# Shaping a nanobody against a PilZ domain

The target is a PilZ domain-containing protein from an unclassified Candidatus Rokubacteria organism. The site is a β-strand surface and its neighbouring loops, one of them strongly acidic.

Target sequence: MEEKRKHPRARVYWDVTVWKVSVEDETGTQWDGETVDLSPGGVKVRFAGTLEPGTQVTLIFAPPDGGPIISARASVVRRDARGHSFAFAALSYADYVRLQKMVKART

Starting nanobody: QVQLVESGGGLVQPGGSLRLSCAASRSLSRFLLVGWYRQAPGKERESVASHLAGGKLIYADSVKGRFTISRDNAKNTVYLQMNSLKPEDTAVYYCTTINKITGPWSWGQGTQVTVSS

Folding the sequences together gives this model.
Amino acid sequence: MEEKRKHPRARVYWDVTVWKVSVEDETGTQWDGETVDLSPGGVKVRFAGTLEPGTQVTLIFAPPDGGPIISARASVVRRDARGHSFAFAALSYADYVRLQKMVKART
Amino acid sequence: QVQLVESGGGLVQPGGSLRLSCAASRSLSRFLLVGWYRQAPGKERESVASHLAGGKLIYADSVKGRFTISRDNAKNTVYLQMNSLKPEDTAVYYCTTINKITGPWSWGQGTQVTVSS
Repeated sequence: MEEKRKHPRARVYWDVTVWKVSVEDETGTQWDGETVDLSPGGVKVRFAGTLEPGTQVTLIFAPPDGGPIISARASVVRRDARGHSFAFAALSYADYVRLQKMVKART
Repeated sequence: QVQLVESGGGLVQPGGSLRLSCAASRSLSRFLLVGWYRQAPGKERESVASHLAGGKLIYADSVKGRFTISRDNAKNTVYLQMNSLKPEDTAVYYCTTINKITGPWSWGQGTQVTVSS
């Protein structure tokens, strides 16, 4: 079945770390932030950085229900006054299913 | 490409302590995250403690105040100090890392911790 609508987003407040790697020397920049909303396909994060669309990052966050840490490769889609929207590029199947269930429970 | 070798598991009574070690075959500076997960029989693997680049520490709620993650960069070793152990802490404990560049998780073979009277 094709999905005809955007994934619904759950309003959640999770701590998240945004890691952007320097391409030249394995250093990088890390910010601490918080989620604004979350879906199986992406997340909006509020943090003190500014990243251009297309920038690749690793997002690390722990769900407040005490579940496993989620590590996701993601890219910036856009930014606005409320934060940066990221699209997940790599997310384990288990984490995808977990996010899908949690989002359904809140819609 | 990284090899992770856990040690320090064993049998301990409730209220006891153990210190787990994880020796990495590469400098710890290569990792965005080093940490510990555990898996009890019949349960899914769960996060216990993580040490991120930059110094941030993340603990599962069930272990906060009892467990402490630390690292020794000179020895390429990550530690988990486990105090006030409870029967529900019984599990195989796995060392894990995330490479700063490539991003995939790497895992050790695990060390058994059994908390029983």

Every structure here is computed rather than measured, and the effect of each swap is inferred from how a model rates the interface. Numbering runs sequentially along each chain, with no antibody scheme.

At the outset, the binder's Leu32 (CDR1) rests on the target's Trp19, Thr58 and Ile60. CDR2 reaches target Thr17, Trp19, Gln30, Ile60 and Ile69, while CDR3 meets target Trp19, Val21, Glu26 and Ser71. Swaps are always in the binder, and each design is made from the baseline, the best design so far.

## 1. L32W and L33I

The predicted change in binding for L32W with L33I is a large decrease. Both swaps are in CDR1, where Leu32 lies against the target's Trp19, Thr58 and Ile60 and Leu33 has no consistent partner. The model cannot place this variant reliably. Tryptophan may be too bulky here, though L33I could contribute.

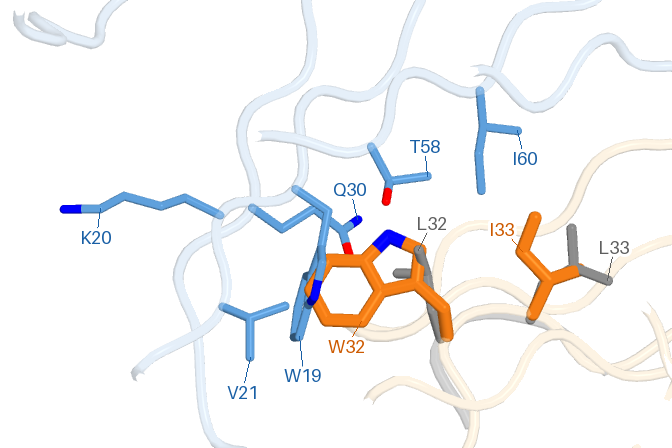
L32W and L33I laid onto the earlier pose near target Trp19, Thr58 and Ile60, with old side chains gray, new ones orange and target residues blue. In every panel, a dashed line is a polar contact in that particular model; the text counts only contacts that most of the models share.

## 2. R30Y and L52G

With R30Y and L52G in place, the target is predicted to be engaged far worse than by the baseline. No dependable pose emerges. The binder's Arg30 only grazes target Glu26, but its Leu52, in CDR2, covers target Thr17 and Ile60. Glycine has no side chain to offer that surface, which is one possible cause.

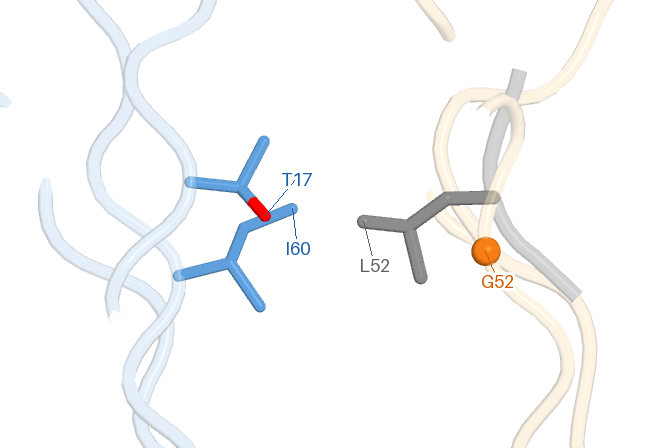
L52G beside target Thr17 and Ile60.

## 3. L32E and I58T

The modelled interface after L32E and I58T is plausibly much less stable, and its arrangement is uncertain. Glutamate brings a charge to the largely nonpolar patch around target Trp19 and Ile60. In CDR2, threonine replaces an isoleucine that leans on target Ile69. Both swaps probably give up useful hydrophobic contact.

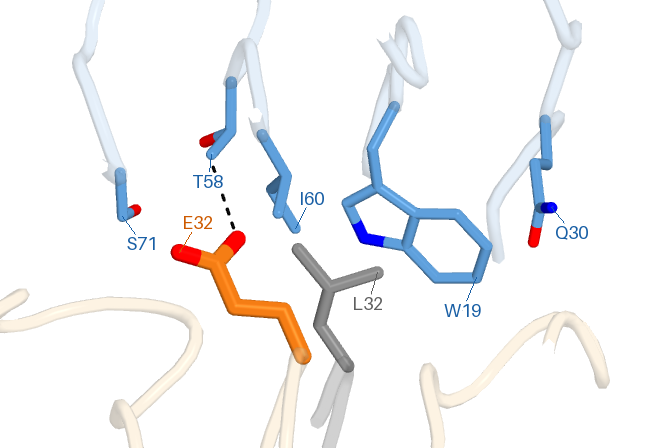
L32E among target Trp19, Thr58 and Ile60.

## 4. L52I and A53S

For L52I with A53S, predicted binding increases. The binder's Ile52 keeps target Thr17 but lets go of Ile60. Its Ser53 gives up alanine's contact with target Trp19, retains the backbone hydrogen bond to target Gln30, and also bonds to that glutamine through its hydroxyl. This polar pairing may outweigh the lost packing. Both swaps enter the baseline.

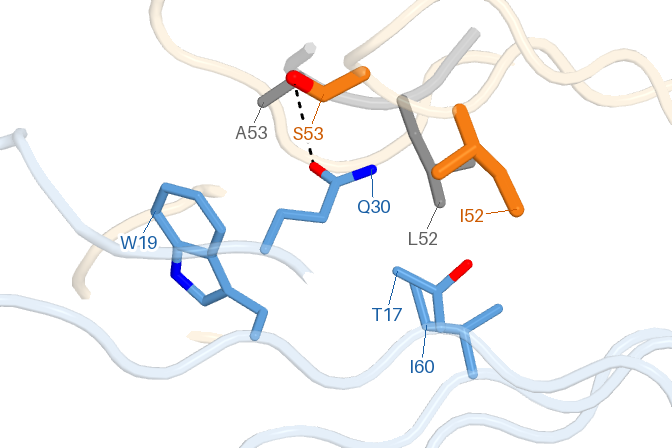
L52I and A53S with target Thr17, Trp19, Gln30 and Ile60.

## 5. S29Y, I98V and I101N

Carrying S29Y, I98V and I101N, the nanobody is expected to engage the target far better. Its Tyr29 brushes target Glu26, where serine had no regular contact. In CDR3, Val98 settles onto target Ile60 and Ser71, which isoleucine only skimmed. Asn101 trades isoleucine's contact with target Glu26 for hydrogen bonds to Trp19 and the Ser22 backbone, while nestling against Val21.

The backbones of binder Lys100 and Gly103 also gain hydrogen bonds to target Thr58 and Ser71, respectively, although the Lys100 backbone releases Trp19. CDR3 appears better seated, but no single swap can take the credit. All three are kept.

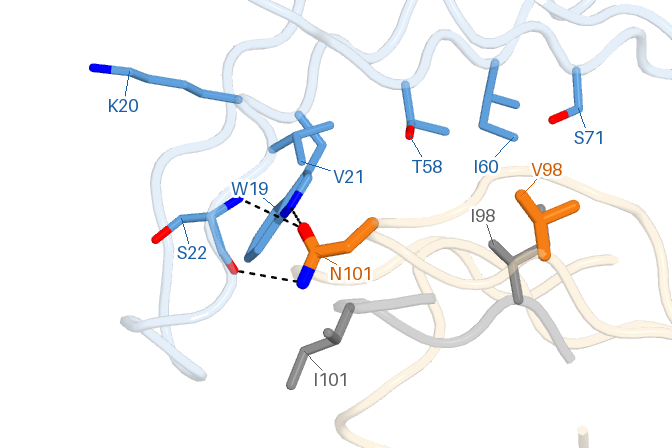
I101N and I98V with target Trp19, Val21, Ser22, Ile60 and Ser71.

## 6. N99G and P104E

After N99G and P104E, the computed interface is plausibly more stable. Local contacts do not explain it: binder position 99 still only grazes target Thr58, and 104 still has no lasting partner.

Elsewhere, binder Arg30 and Lys100 engage target Glu26 and binder Asn101 reaches target Asp25, while hydrogen bonds to target Arg73 and Asp95 are lost. Adding glycine and removing proline may let CDR3 relax toward the acidic loop. This becomes the baseline.

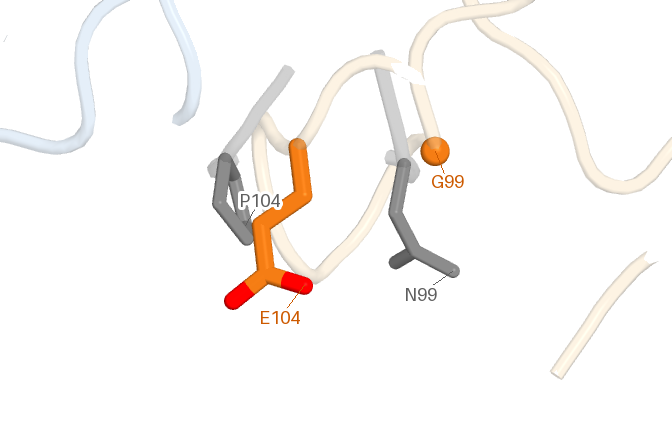
N99G and P104E, with no target residue near enough to draw.

## 7. S53I, V98Y and K100R

The forecast for S53I, V98Y and K100R is a large drop in binding. The model finds no convincing placement. Isoleucine lacks the hydroxyl that bonds to target Gln30, and tyrosine is much larger than the valine against target Ile60. Arginine keeps lysine's charge but may fit differently between target Trp19 and the Glu26 backbone. Any of these could be responsible.

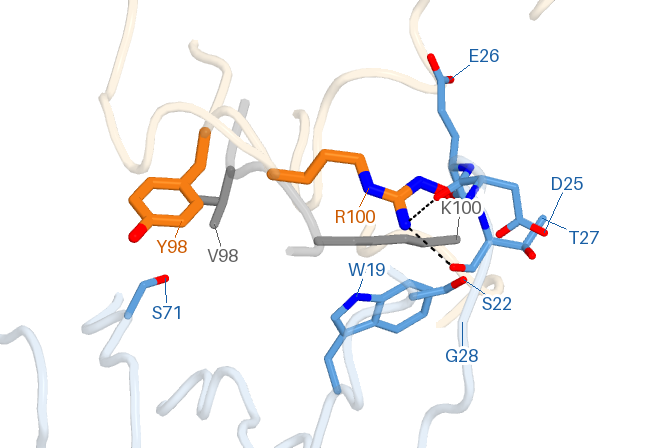
K100R and V98Y near target Trp19, Asp25, Glu26 and Ser71.

## 8. L33W and V98T

With L33W and V98T, predicted engagement is far poorer than the baseline's. The binder's Trp33 extends leucine's contact with target Ile69 to Ile60. Its Thr98 hydrogen-bonds to target Ser71 but abandons Ile60. Meanwhile CDR1 loses contacts with the acidic loop, and binder Ile52 leaves target Thr17. The new local interactions may come at the cost of the wider fit.

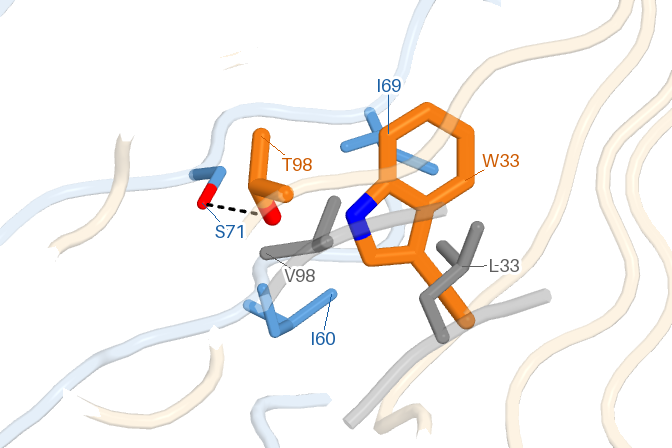
L33W and V98T beside target Ile60, Ile69 and Ser71.

## 9. S27K and G103L

S27K and G103L plausibly leave the modelled interface much less stable. In CDR1, Lys27 loses serine's faint contact with target Glu26, despite its complementary charge. Binder Leu103 touches target Arg73 but forfeits glycine's backbone hydrogen bond to Ser71. The salt bridge from binder Arg30 also moves from target Asp25 to Glu26. Leucine may be pushing CDR3 out of position.

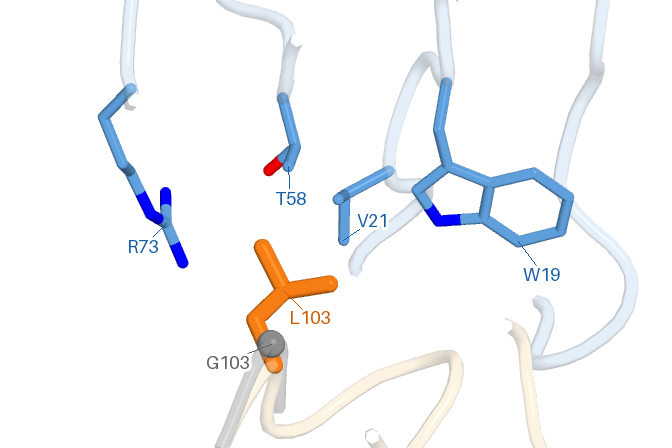
G103L near target Thr58 and Arg73, with the old binder laid onto the new pose.

## 10. K56N and K100E

Predicted binding for K56N with K100E falls sharply, and no trustworthy pose remains. In CDR2, Lys56 forms a salt bridge with target Asp15, which neutral asparagine cannot reproduce. Binder Lys100 lies along target Trp19 and hydrogen-bonds to the Glu26 backbone. A glutamate there would face an acidic loop, so repulsion is a likely contributor.

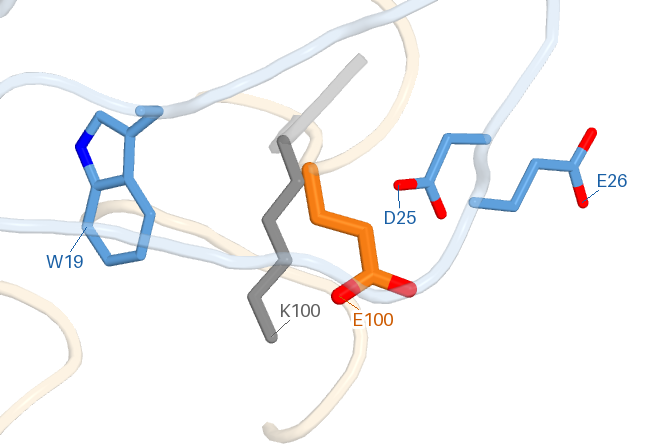
K100E near target Trp19, Asp25 and Glu26.

## 11. G99M and G103Y

With G99M and G103Y present, the model engages the target worse than with the baseline. Binder Met99 grazes target Asp25 instead of Thr58. Binder Tyr103 preserves the backbone bond to target Ser71 and spreads over Ala72, Arg73, Ala90 and Leu91. However, binder Lys100 loses its bond to the target's Glu26 backbone, and binder Lys56 switches from target Asp15 to Asp32. The added packing apparently does not repay the rearrangement.

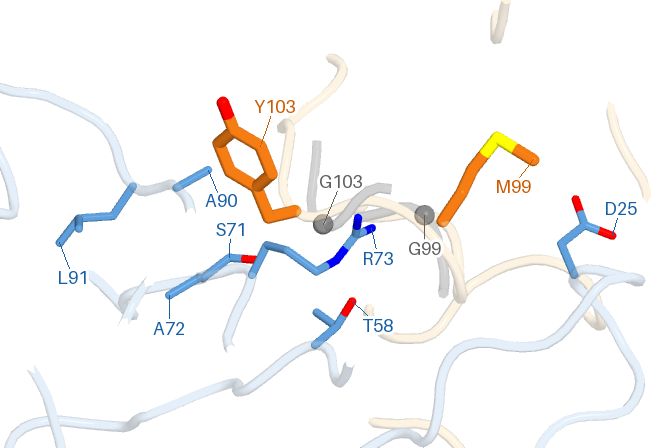
G103Y and G99M with target Asp25, Ser71, Arg73, Ala90 and Leu91.

## 12. Y29F and N101D

The predicted interface following Y29F and N101D is plausibly far less stable. Binder Phe29, lacking tyrosine's hydroxyl, leaves target Glu26. Binder Asp101 loses all of asparagine's contacts, including hydrogen bonds to target Trp19, Ser22 and Arg73. Aspartate has nearly the same shape, but its side chain cannot donate a hydrogen bond, and its charge may repel target Asp25.

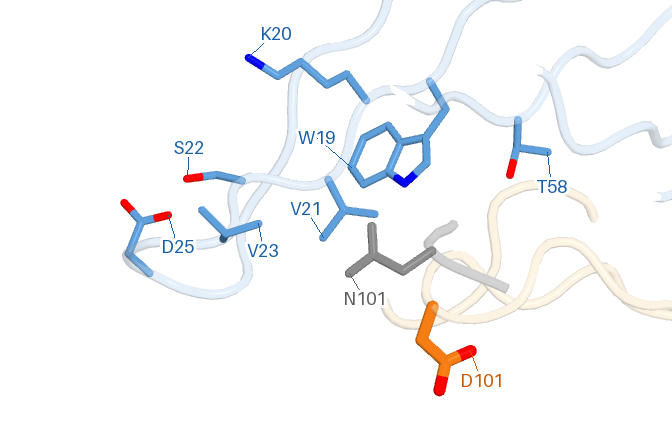
N101D near target Trp19, Val21, Ser22 and Asp25.

## 13. V98E and T102G

V98E with T102G gives a large decrease in computed binding. The model cannot settle on a pose. Glutamate would put a charge against target Ile60, where valine supplies a compact nonpolar surface. Binder Thr102 is only lightly in touch with target Thr58 and Arg73, but replacing it with glycine could loosen CDR3.

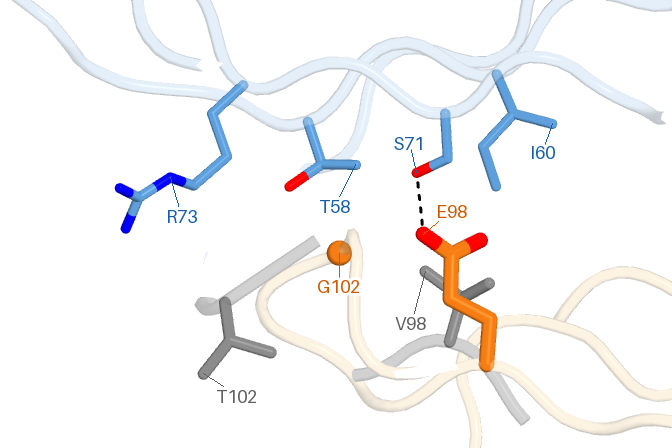
V98E and T102G with target Thr58, Ile60, Ser71 and Arg73.

## 14. S27H, V98Y and G103N

Once S27H, V98Y and G103N are in place, the target is expected to be held far less well. The pose shifts, and binder His27 loses serine's light touch on target Glu26. Binder Tyr98 meets target Thr58 instead of Ile60 and Ser71. Binder Asn103 bonds to target Thr58 and touches Arg73, but drops the backbone bond to Ser71. The larger CDR3 side chains may not fit the baseline arrangement.

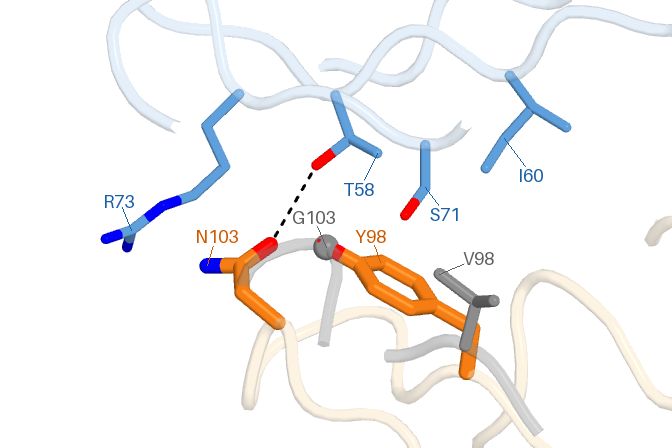
V98Y and G103N with target Thr58, Ile60, Ser71 and Arg73.

## 15. I58N and G103D

After I58N and G103D, the interface is plausibly much less stable in the model. Binder position 58 remains on the fringe of target Ala62 and Ile69. Binder Asp103 contacts target Thr58 and bonds to the Arg73 backbone, without forming a salt bridge. The backbone bond to target Ser71 disappears, as does binder Lys100's bond to target Glu26, and these losses may account for the decline.

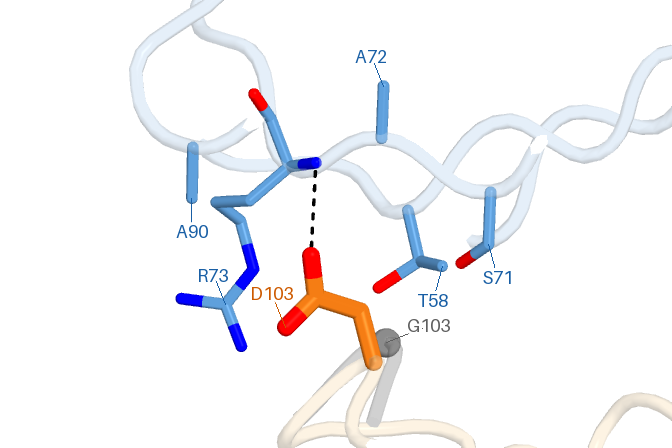
G103D near target Thr58, Ser71 and Arg73.

## 16. Y29N, L32G and G103A

The predicted effect of Y29N, L32G and G103A is a decrease in binding. Binder Asn29 only skims target Glu26, and binder Gly32 surrenders leucine's packing on target Trp19 and Thr58, hardly reaching Ile60. Binder Ala103 keeps the backbone bond to target Ser71 and adds contact with Thr58, Ala72 and Arg73. The thinner CDR1 contact is a reasonable suspect.

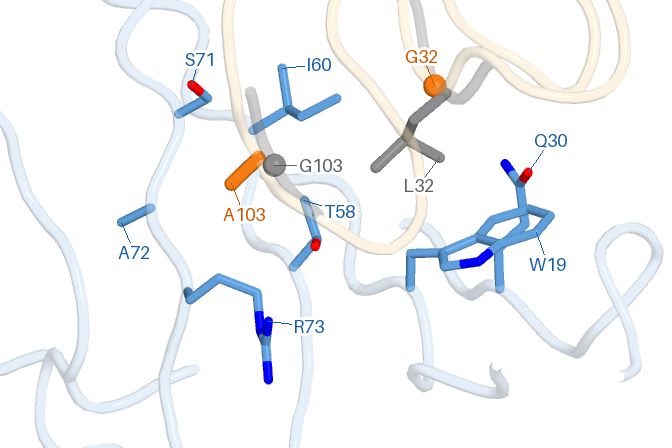
G103A and L32G with target Trp19, Thr58, Ile60, Ser71 and Arg73.

## 17. R30Y, L32R and G103A

With R30Y, L32R and G103A, modelled engagement is far worse than the baseline's. Binder Tyr30 touches target Asp25 but cannot keep arginine's salt bridge. Binder Arg32 still lies on target Trp19 and Ile60 and adds hydrogen bonds to Thr17 and Thr58, though partly burying its charge may be costly. Binder Ala103 makes the same contacts as in design 16, suggesting that the steeper fall arises in CDR1.

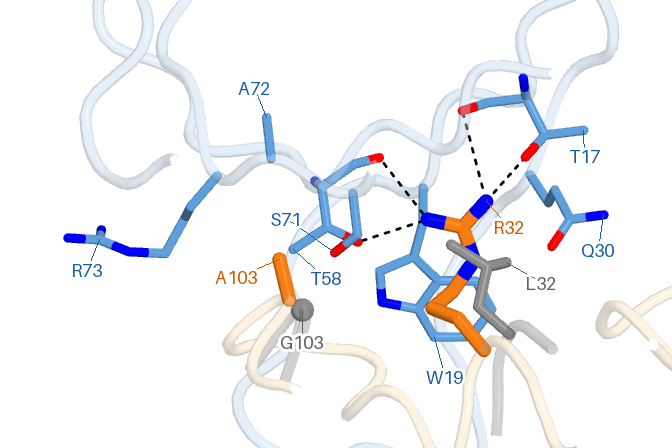
L32R and G103A with target Thr17, Trp19, Thr58 and Ser71.

## 18. I52T, S53G and N101I

The computed interface after I52T, S53G and N101I is plausibly far less stable. Binder Thr52 and Gly53 retain only slight contact with target Thr17 and Gln30, respectively, and the hydrogen bonds to Gln30 vanish. Binder Ile101 returns to target Glu26, giving up asparagine's network around Trp19 and Ser22. Both CDR2 and CDR3 thus lose polar anchors, which probably explains the result.

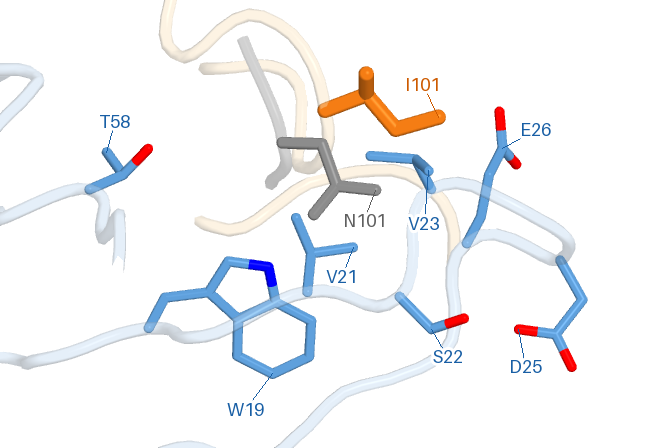
N101I near target Trp19, Ser22, Asp25 and Glu26.

## What this target wants

Design 6 is the best overall, carrying S29Y, L52I, A53S, I98V, N99G, I101N and P104E. Its interface is modelled with confidence, and its predicted binding is far better than the starting nanobody's.

Final sequence: QVQLVESGGGLVQPGGSLRLSCAASRSLYRFLLVGWYRQAPGKERESVASHISGGKLIYADSVKGRFTISRDNAKNTVYLQMNSLKPEDTAVYYCTTVGKNTGEWSWGQGTQVTVSS

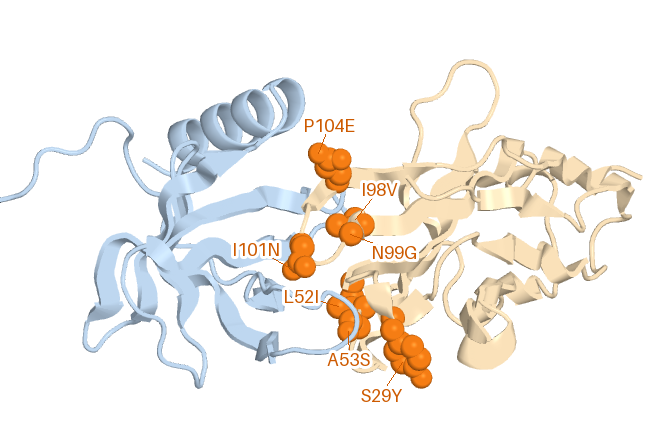
The final complex, with the target pale blue, the binder pale orange and side chains that differ from the start shown as orange spheres.

Because the swaps came in groups, preferences at single positions remain inferences. The predictions favor modest aliphatic side chains on the strand surface: binder Leu32 on target Trp19 and Ile60, Val98 on target Ile60 and Ser71, and Ile52 on target Thr17.

Around that core, they favor small neutral hydrogen-bonding residues, with binder Ser53 facing target Gln30 and Asn101 linking target Trp19 and Ser22. They also favor positive charge toward acidic regions, with binder Arg30 at target Asp25, Lys56 at target Asp15, and Lys100 at the target's Glu26 backbone. Glycine at binder position 103 suits the backbone bond to target Ser71. Alanine and tyrosine preserve that bond, but appear in no improved design.

On the binder, the predictions argue against bulky or charged replacements at 32 and 98, acidic residues at 100 and 101, and any swap that adds local contacts while displacing CDR3 or the grip on the acidic loop.